A phenylalanine on a helix near the N-terminus is the most distinctive residue of this site on the target, fumarate hydratase from Pantoea (possibly a single domain of it). Framework and CDR3 side chains of the starting binder, a 122-residue nanobody, gather around its ring.

Target sequence: MKDAKYFENLHSRVIGVLGGALMCILEEQKELTKDSLTEVVKQNFEGDDYHLAVDVVLDLLRQHNR

Starting nanobody: DVQLVESGGGLVQPGGSLRLSCAASGFTDNIKVMGWFRQAPGKEREFIGAITVSGGHTFYAVSEKGRFTISRDNSKNTLYLQMNSLRPEDTAVYYCAASEIILKGGPYAEYWGQGTLVTVSS

Structure prediction before any mutation:
Amino acid sequence: MKDAKYFENLHSRVIGVLGGALMCILEEQKELTKDSLTEVVKQNFEGDDYHLAVDVVLDLLRQHNR
Amino acid sequence: DVQLVESGGGLVQPGGSLRLSCAASGFTDNIKVMGWFRQAPGKEREFIGAITVSGGHTFYAVSEKGRFTISRDNSKNTLYLQMNSLRPEDTAVYYCAASEIILKGGPYAEYWGQGTLVTVSS
């Protein structure tokens, strides 16, 4: 069994959340923007299985001075 | 060069408490998540929980809820694991880990510390 399995699954979930959000935007014929992606991610990806992945996606979409 | 160094392991009696630290250095903006894992002798490595670097959101493996708390000090780039009500079955090497996530199509990377031994025994 591989030690990286948890983080590999997290990476796949991040990609899946972004891909799913894009598909929602295309199906609803919305403009593709940081704001529309953020809204879709917040509304459509809930539950314990997605907590870290959603948090990572929202961080990636934010502009931060860090 | 990302580095993770665990400390705080040792011998503790059942029912006791212990706080592990993980000093991190060399992080890039792409390091998004840190976590704790453990490996008991003869067993597979087990996920304990994780925390996001930016938002501070925590997630715990179901089996460890209620006894372990993950926190992070952003000013010192240090990850903590507070362990309470320790049992002999918590005896393991505890590892700090961090995950890099890159959107530009590069491979993600994982970084691991060398581990710190926790022994819970009478």
């Amino acid at each position: 069994m591989k030690d990286a399995k948890y983080f590999e699954n997290l990476h796949s979930r991040v990609i899946g959340v972004l891909g799913g959000a894009l598909m929602c935007i295309l199906e609803e014929q919305k403009e593709l923007t940081k704001d529309s992606l953020t809204e879709v991610v917040k509304q459509n990806f809930e539950g314990d299985d997605y907590h870290l992945a959603v948090d990572v996606v929202l961080d990636l979409l934010r502009q931060h001075n860090r | 060069d990302v580095q993770l160094v665990e400390s705080g392991g040792g011998l503790v009696q059942p029912g006791g408490s212990l706080r592990l630290s993980c000093a991190a250095s060399g992080f890039t903006d792409n390091i998004k998540v840190m976590g704790w894992f453990r490996q008991a002798p003869g067993k597979e490595r087990e996920f304990i929980g994780a925390i996001t670097v930016s938002g501070g959101h925590t997630f715990y493996a179901v089996s460890e809820k209620g006894r372990f708390t993950i926190s992070r000090d952003n000013s010192k780039n240090t990850l903590y694991l507070q362990m309470n009500s320790l049992r002999p079955e918590d005896t393991a090497v505890y590892y700090c880990a961090a995950s890099e996530i890159i959107l530009k199509g590069g491979p993600y990377a994982e970084y691991w510390g060398q581990g710190t031994l926790v022994t819970v025994s009478s």

All structures and outcomes described here come from computation, and none from measurement. Numbering is sequential along each chain and follows no antibody scheme. Target residues, such as that phenylalanine, target F7, are always labelled as such; all others belong to the nanobody. The starting design is the first running best.

## Mutant 1: T52R/Y108G

T52 in CDR2 hydrogen-bonds to target D55, while Y108 in CDR3 lies against target F7, E8 and H11 and bonds to the backbone of target E8. Together, the substitutions lower predicted affinity. The mutant cannot be placed confidently on the target, and the loss cannot be apportioned between them.

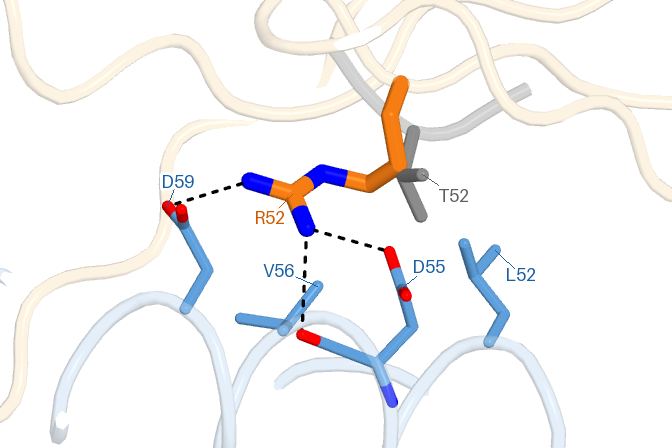
T52R beside target L52, D55, V56 and D59, with the old side chain gray, the new one orange and target residues blue. These views use one predicted model apiece and draw its polar contacts as dashes; the text goes by what most predictions agree on, which may be fewer bonds.

## Mutant 2: T52R

Arginine again replaces the threonine that meets target D55, now with Y108 retained. Upon T52R, the complex is predicted to form less readily. No reliable pose emerges, but arginine is probably too long for this position, however well its charge complements an aspartate.

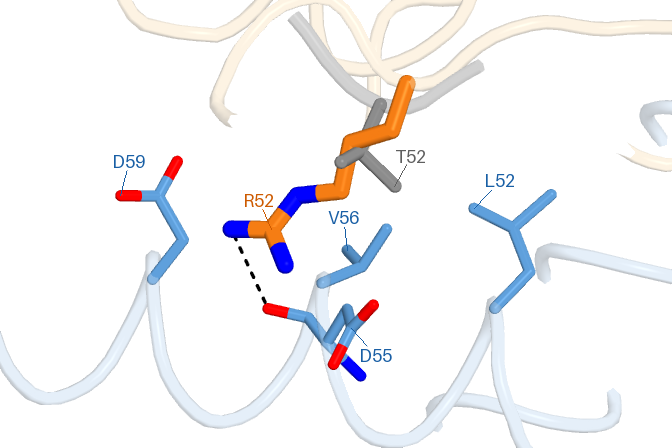
T52R with target L52, D55, V56 and D59.

## Mutant 3: V33I/Y108E

V33 in CDR1, which touches target L10, grows by a carbon, and glutamate replaces the tyrosine lying on target F7, E8 and H11. The computed consequence is weakened binding. The geometry is uncertain; repulsion from target E8 and crowding at target L10 are both possible.

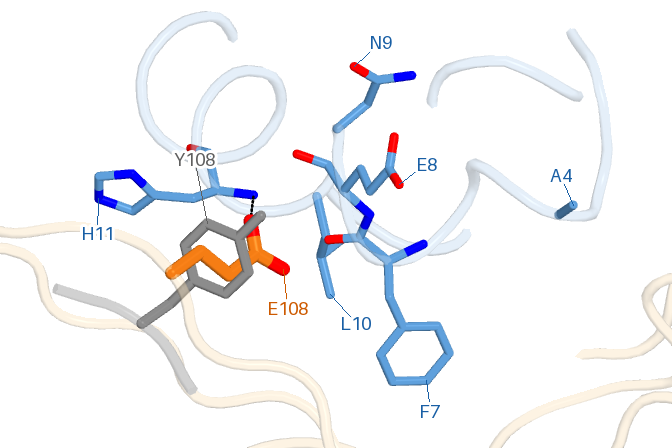
Y108E with target F7, E8, L10, H11 and their neighbours.

## Mutant 4: H57S

H57 in CDR2 rests against target H51 and D55. H57S leaves the modelled hold on the target tighter, and this mutant becomes the running best. Serine hydrogen-bonds to target D55, suggesting that a small hydroxyl suits the carboxylate better than a ring does. Elsewhere, N30 gains a hydrogen bond to target Q63 and A50 meets target Y6, while S54 loses its bond to target D59 and I101 leaves target V14 and V56.

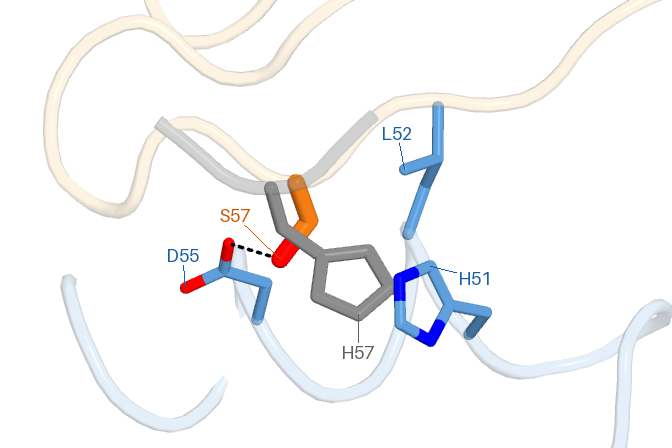
H57S with target H51, L52 and D55.

## Mutant 5: S57K

Lysine replaces the serine now bonded to target D55. Introducing S57K is expected to lower binding sharply. There is no dependable structure to inspect, but a long, flexible amine seems a poor substitute for a hydroxyl held near the backbone.

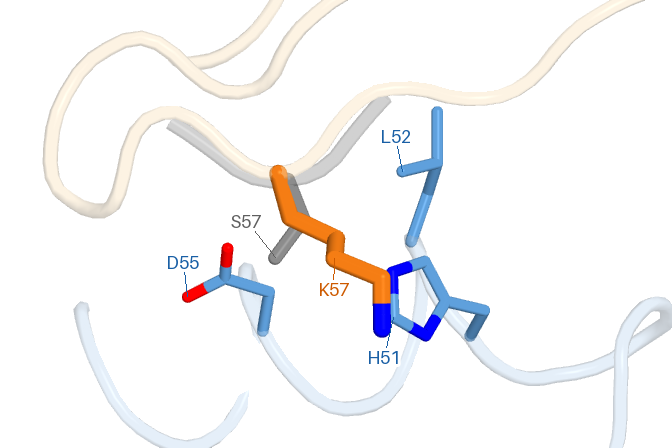
S57K laid onto the earlier design's pose, with target H51, L52 and D55.

## Mutant 6: S57V

The same serine, partner to target D55, becomes valine. This lowers the nanobody's predicted affinity. The new contacts are unresolved, although valine's branching and lack of a hydroxyl offer a plausible explanation.

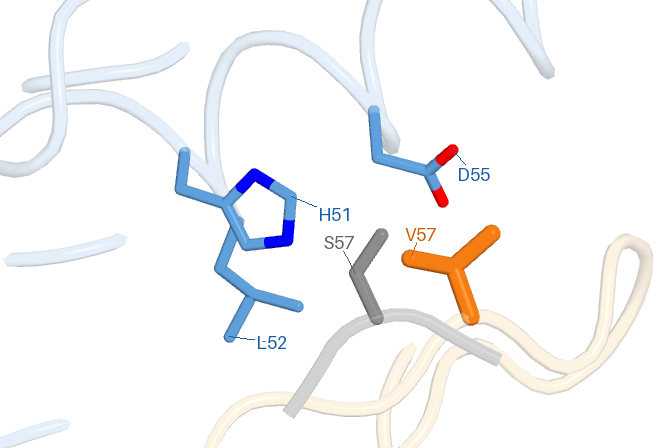
S57V with target H51, L52 and D55.

## Mutant 7: P107S

P107 in CDR3 has no lasting contact with the target. Upon P107S, the complex is predicted to form more readily, and the substitution joins H57S in the running best. Serine only grazes target H11, but the backbone of neighbouring G106 now hydrogen-bonds to that histidine, so removing proline may let the loop settle differently. F47 also reaches target D3, whereas I101 leaves target H11 and S54 loses a bond to target R62.

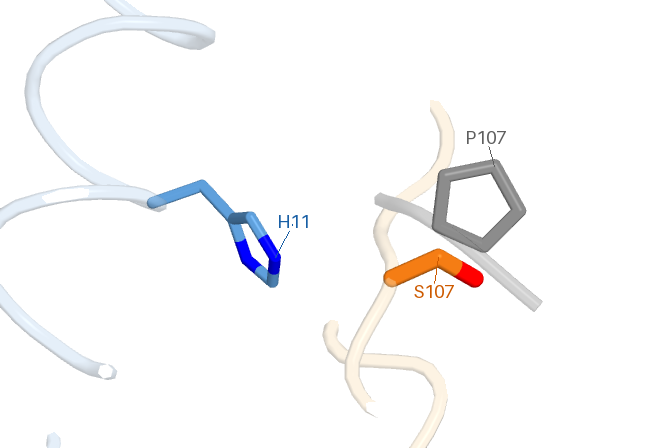
P107S with target H11.

## Mutant 8: S57K

With S107 in place, lysine again replaces the serine bonded to target D55. The modelled consequence is greatly weakened binding. No trustworthy pose results, and the repetition suggests a local misfit in CDR2 that the change in CDR3 does not relieve.

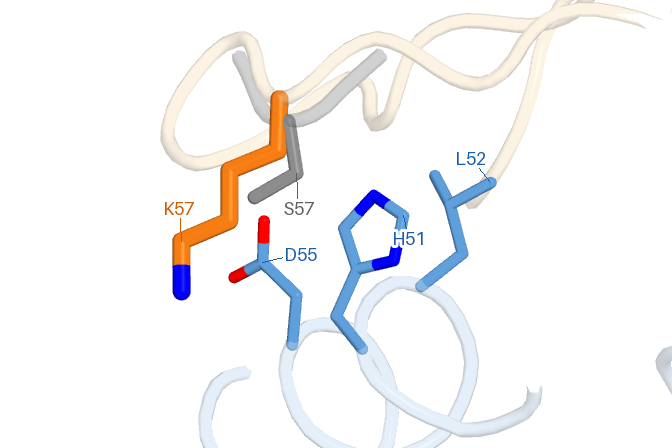
S57K superposed on the earlier design's pose, with target H51, L52 and D55.

## Mutant 9: G55Y/A98M

G55 in CDR2 brushes target D55, and A98 in CDR3 brushes target F7. G55Y/A98M leaves the predicted hold about as it was, and neither substitution is kept. Tyrosine spreads over target D55, L58 and D59, while methionine remains peripheral. S54 regains its bond to target R62, but S57 packs less closely on target D55, so gains and losses may cancel.

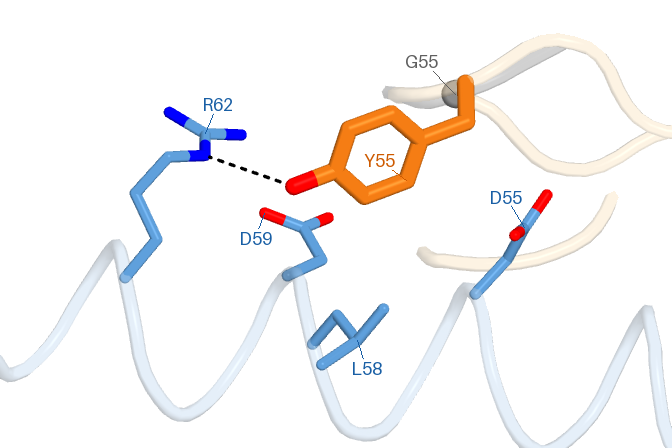
G55Y with target D55, L58, D59 and R62.

## Mutant 10: T52R

In the running best, T52 sits against target L52 and D55 and hydrogen-bonds to the latter. Introducing T52R is expected to lower binding severely. Again the complex cannot be modelled with confidence, consistent with too little room for arginine.

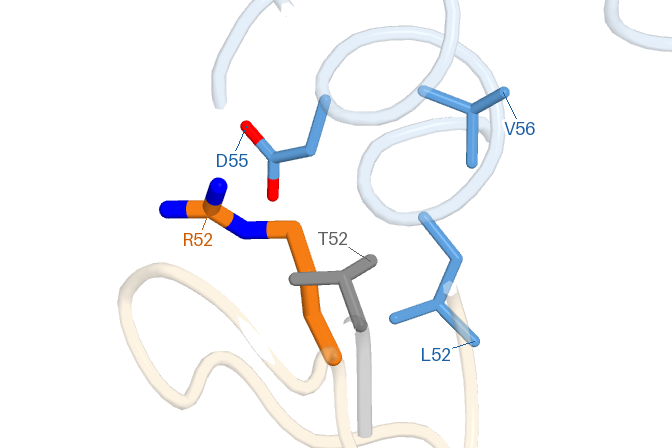
T52R with target L52, D55 and V56.

## Mutant 11: T52S

Serine removes only a methyl group from the threonine beside target L52 and D55. This keeps computed affinity roughly unchanged, and T52 stays. Serine preserves both the packing and the hydrogen bond, with some rearrangement of nearby CDR2 contacts, so the methyl appears dispensable.

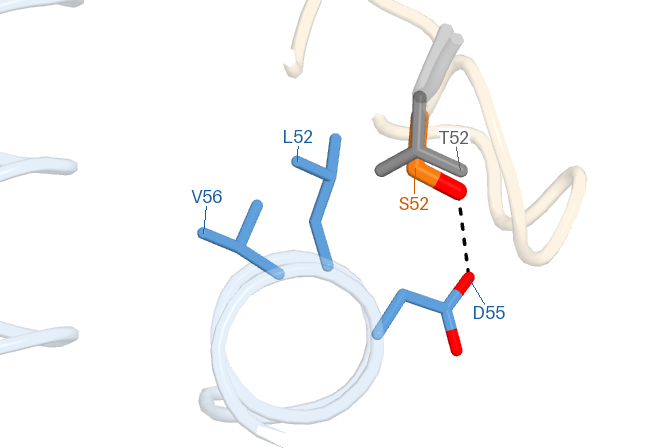
T52S with target L52, D55 and V56.

## Mutant 12: G35Y

G35 in CDR1 makes no steady contact with the target. Upon G35Y, the complex is predicted to form far less readily. No convincing pose is available, but V33 and F37 on either side both meet the target's N-terminal helix, and a ring between them could obstruct it.

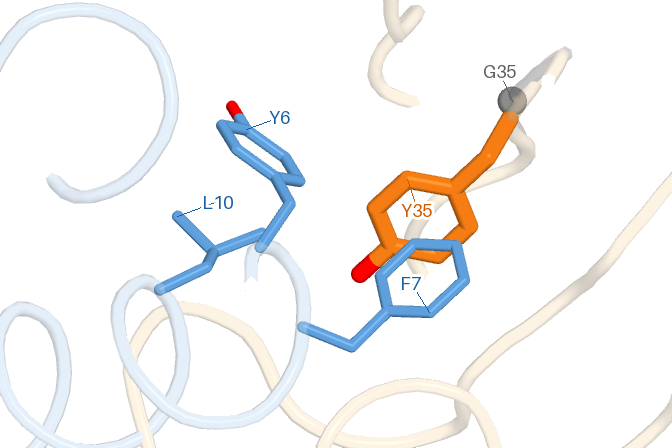
G35Y laid onto the earlier design's pose, with target Y6, F7 and L10.

## Mutant 13: D29L/S99L

D29 in CDR1 scarcely reaches target Q63, while S99 in CDR3 lies against target F7. The predicted consequence is strengthened binding, and both leucines enter the running best. L29 remains marginal, whereas L99 spans target F7 and L10; A50 loses contact with target Y6, and Y108 with target F7. Better hydrophobic packing at position 99 is the likelier cause, though neither substitution is tested alone.

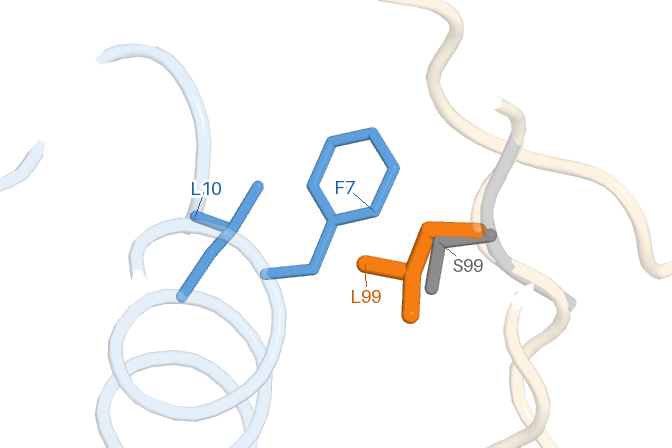
S99L with target F7 and L10.

## Mutant 14: Y108E

Y108 now rests on target E8 and H11. Y108E leaves the modelled hold looser than that of the running best. Glutamate retains only target H11, perhaps because it lacks the ring's breadth and is repelled by target E8. S107 also loses a backbone hydrogen bond to target H11, and I101 shifts from target L60 to that histidine.

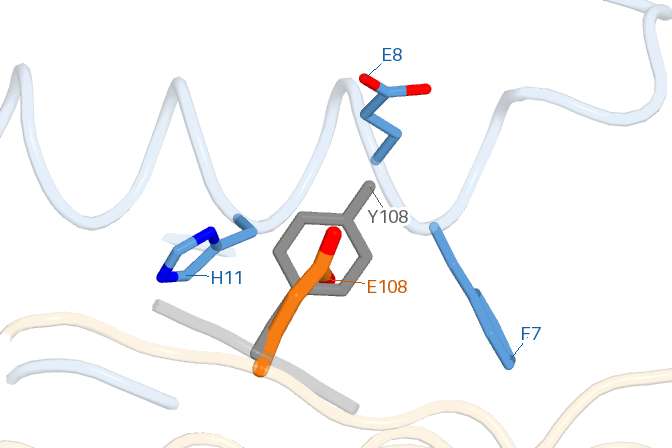
Y108E with target F7, E8 and H11.

## Mutant 15: K32L

K32 in CDR1 lies along target V56 and L60, forms a salt bridge with target D59 and hydrogen-bonds to target Q63. Introducing K32L is expected to leave binding essentially intact, and lysine stays. Leucine keeps only the nonpolar contacts, which may therefore be the main contribution here. Other changes complicate that reading: T52 parts from target D55, while N30 bonds to target H64 and A50 returns to target Y6.

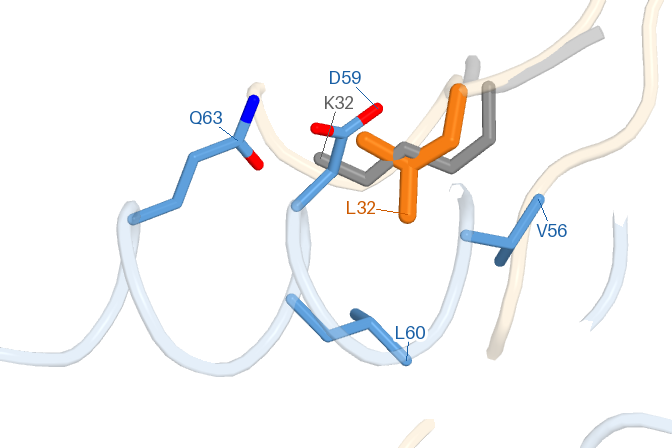
K32L with target V56, D59, L60 and Q63.

## Mutant 16: A98V/E110I

In CDR3, A98 skims target F7 and E110 packs against it. The pair of substitutions lowers predicted affinity. Valine stays marginal, isoleucine touches target F7 and E8, and framework F37 loses target Y6. These contacts do not clearly explain the decline or assign it to either substitution.

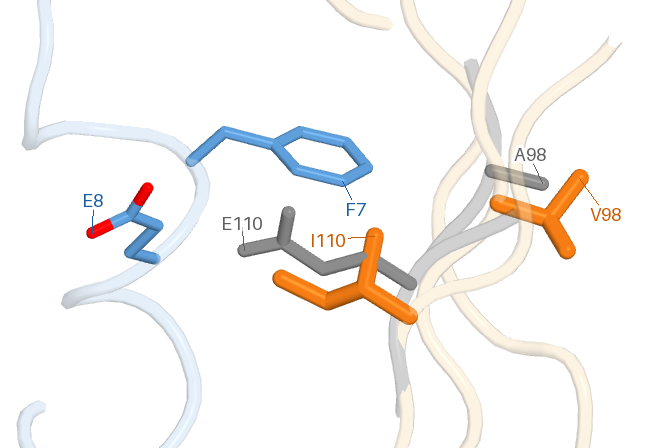
A98V/E110I with target F7 and E8.

## Mutant 17: S54V/Y108T

S54 in CDR2 hydrogen-bonds to target D59, and Y108 covers target E8 and H11. Upon S54V/Y108T, the complex is predicted to form less readily. Valine touches target D59 without the bond, and threonine reaches only target H11. V33, L99 and I101 also lose target F7, L10 and L60, respectively. Either substitution could be responsible.

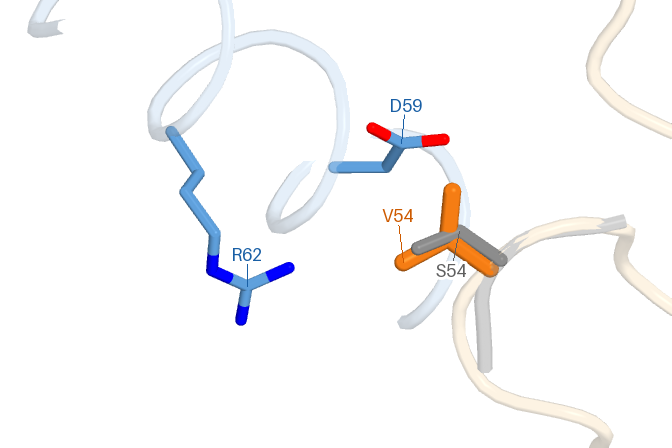
S54V with target D59 and R62.

## What the target asks of a binder

The best design overall carries D29L/H57S/S99L/P107S. Its predicted binding is far stronger than that of the start, and its interface is modelled with moderate confidence.

Final nanobody: DVQLVESGGGLVQPGGSLRLSCAASGFTLNIKVMGWFRQAPGKEREFIGAITVSGGSTFYAVSEKGRFTISRDNSKNTLYLQMNSLRPEDTAVYYCAALEIILKGGSYAEYWGQGTLVTVSS

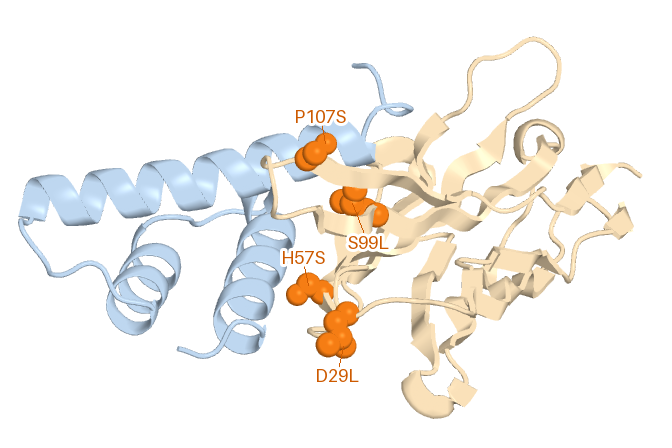
The final complex, with the target pale blue, the nanobody pale orange and side chains differing from the start as orange spheres.

Around target Y6, F7 and L10, the predictions favor a hydrophobic surface, built here from V33, F37, F47, F59, A97 and L99, with glycine leaving room at position 35. Beside target E8 and H11 they favor tyrosine at 108, and serine over proline at 107, in a loop whose backbone bonds to the histidine.

Facing target D55, they favor small hydroxyl side chains: threonine or serine at 52 and serine at 57. S54 offers the same chemistry to target D59, though its contribution is not isolated. Target V56 and L60 accept either lysine or leucine at 32, and I101 and L103 add nonpolar cover for target L60.

The predictions disfavor tyrosine at 35, glutamate at 108, histidine or valine at 57, and arginine at 52 or lysine at 57. Near target D55, a close fit appears to count for more than an opposite charge.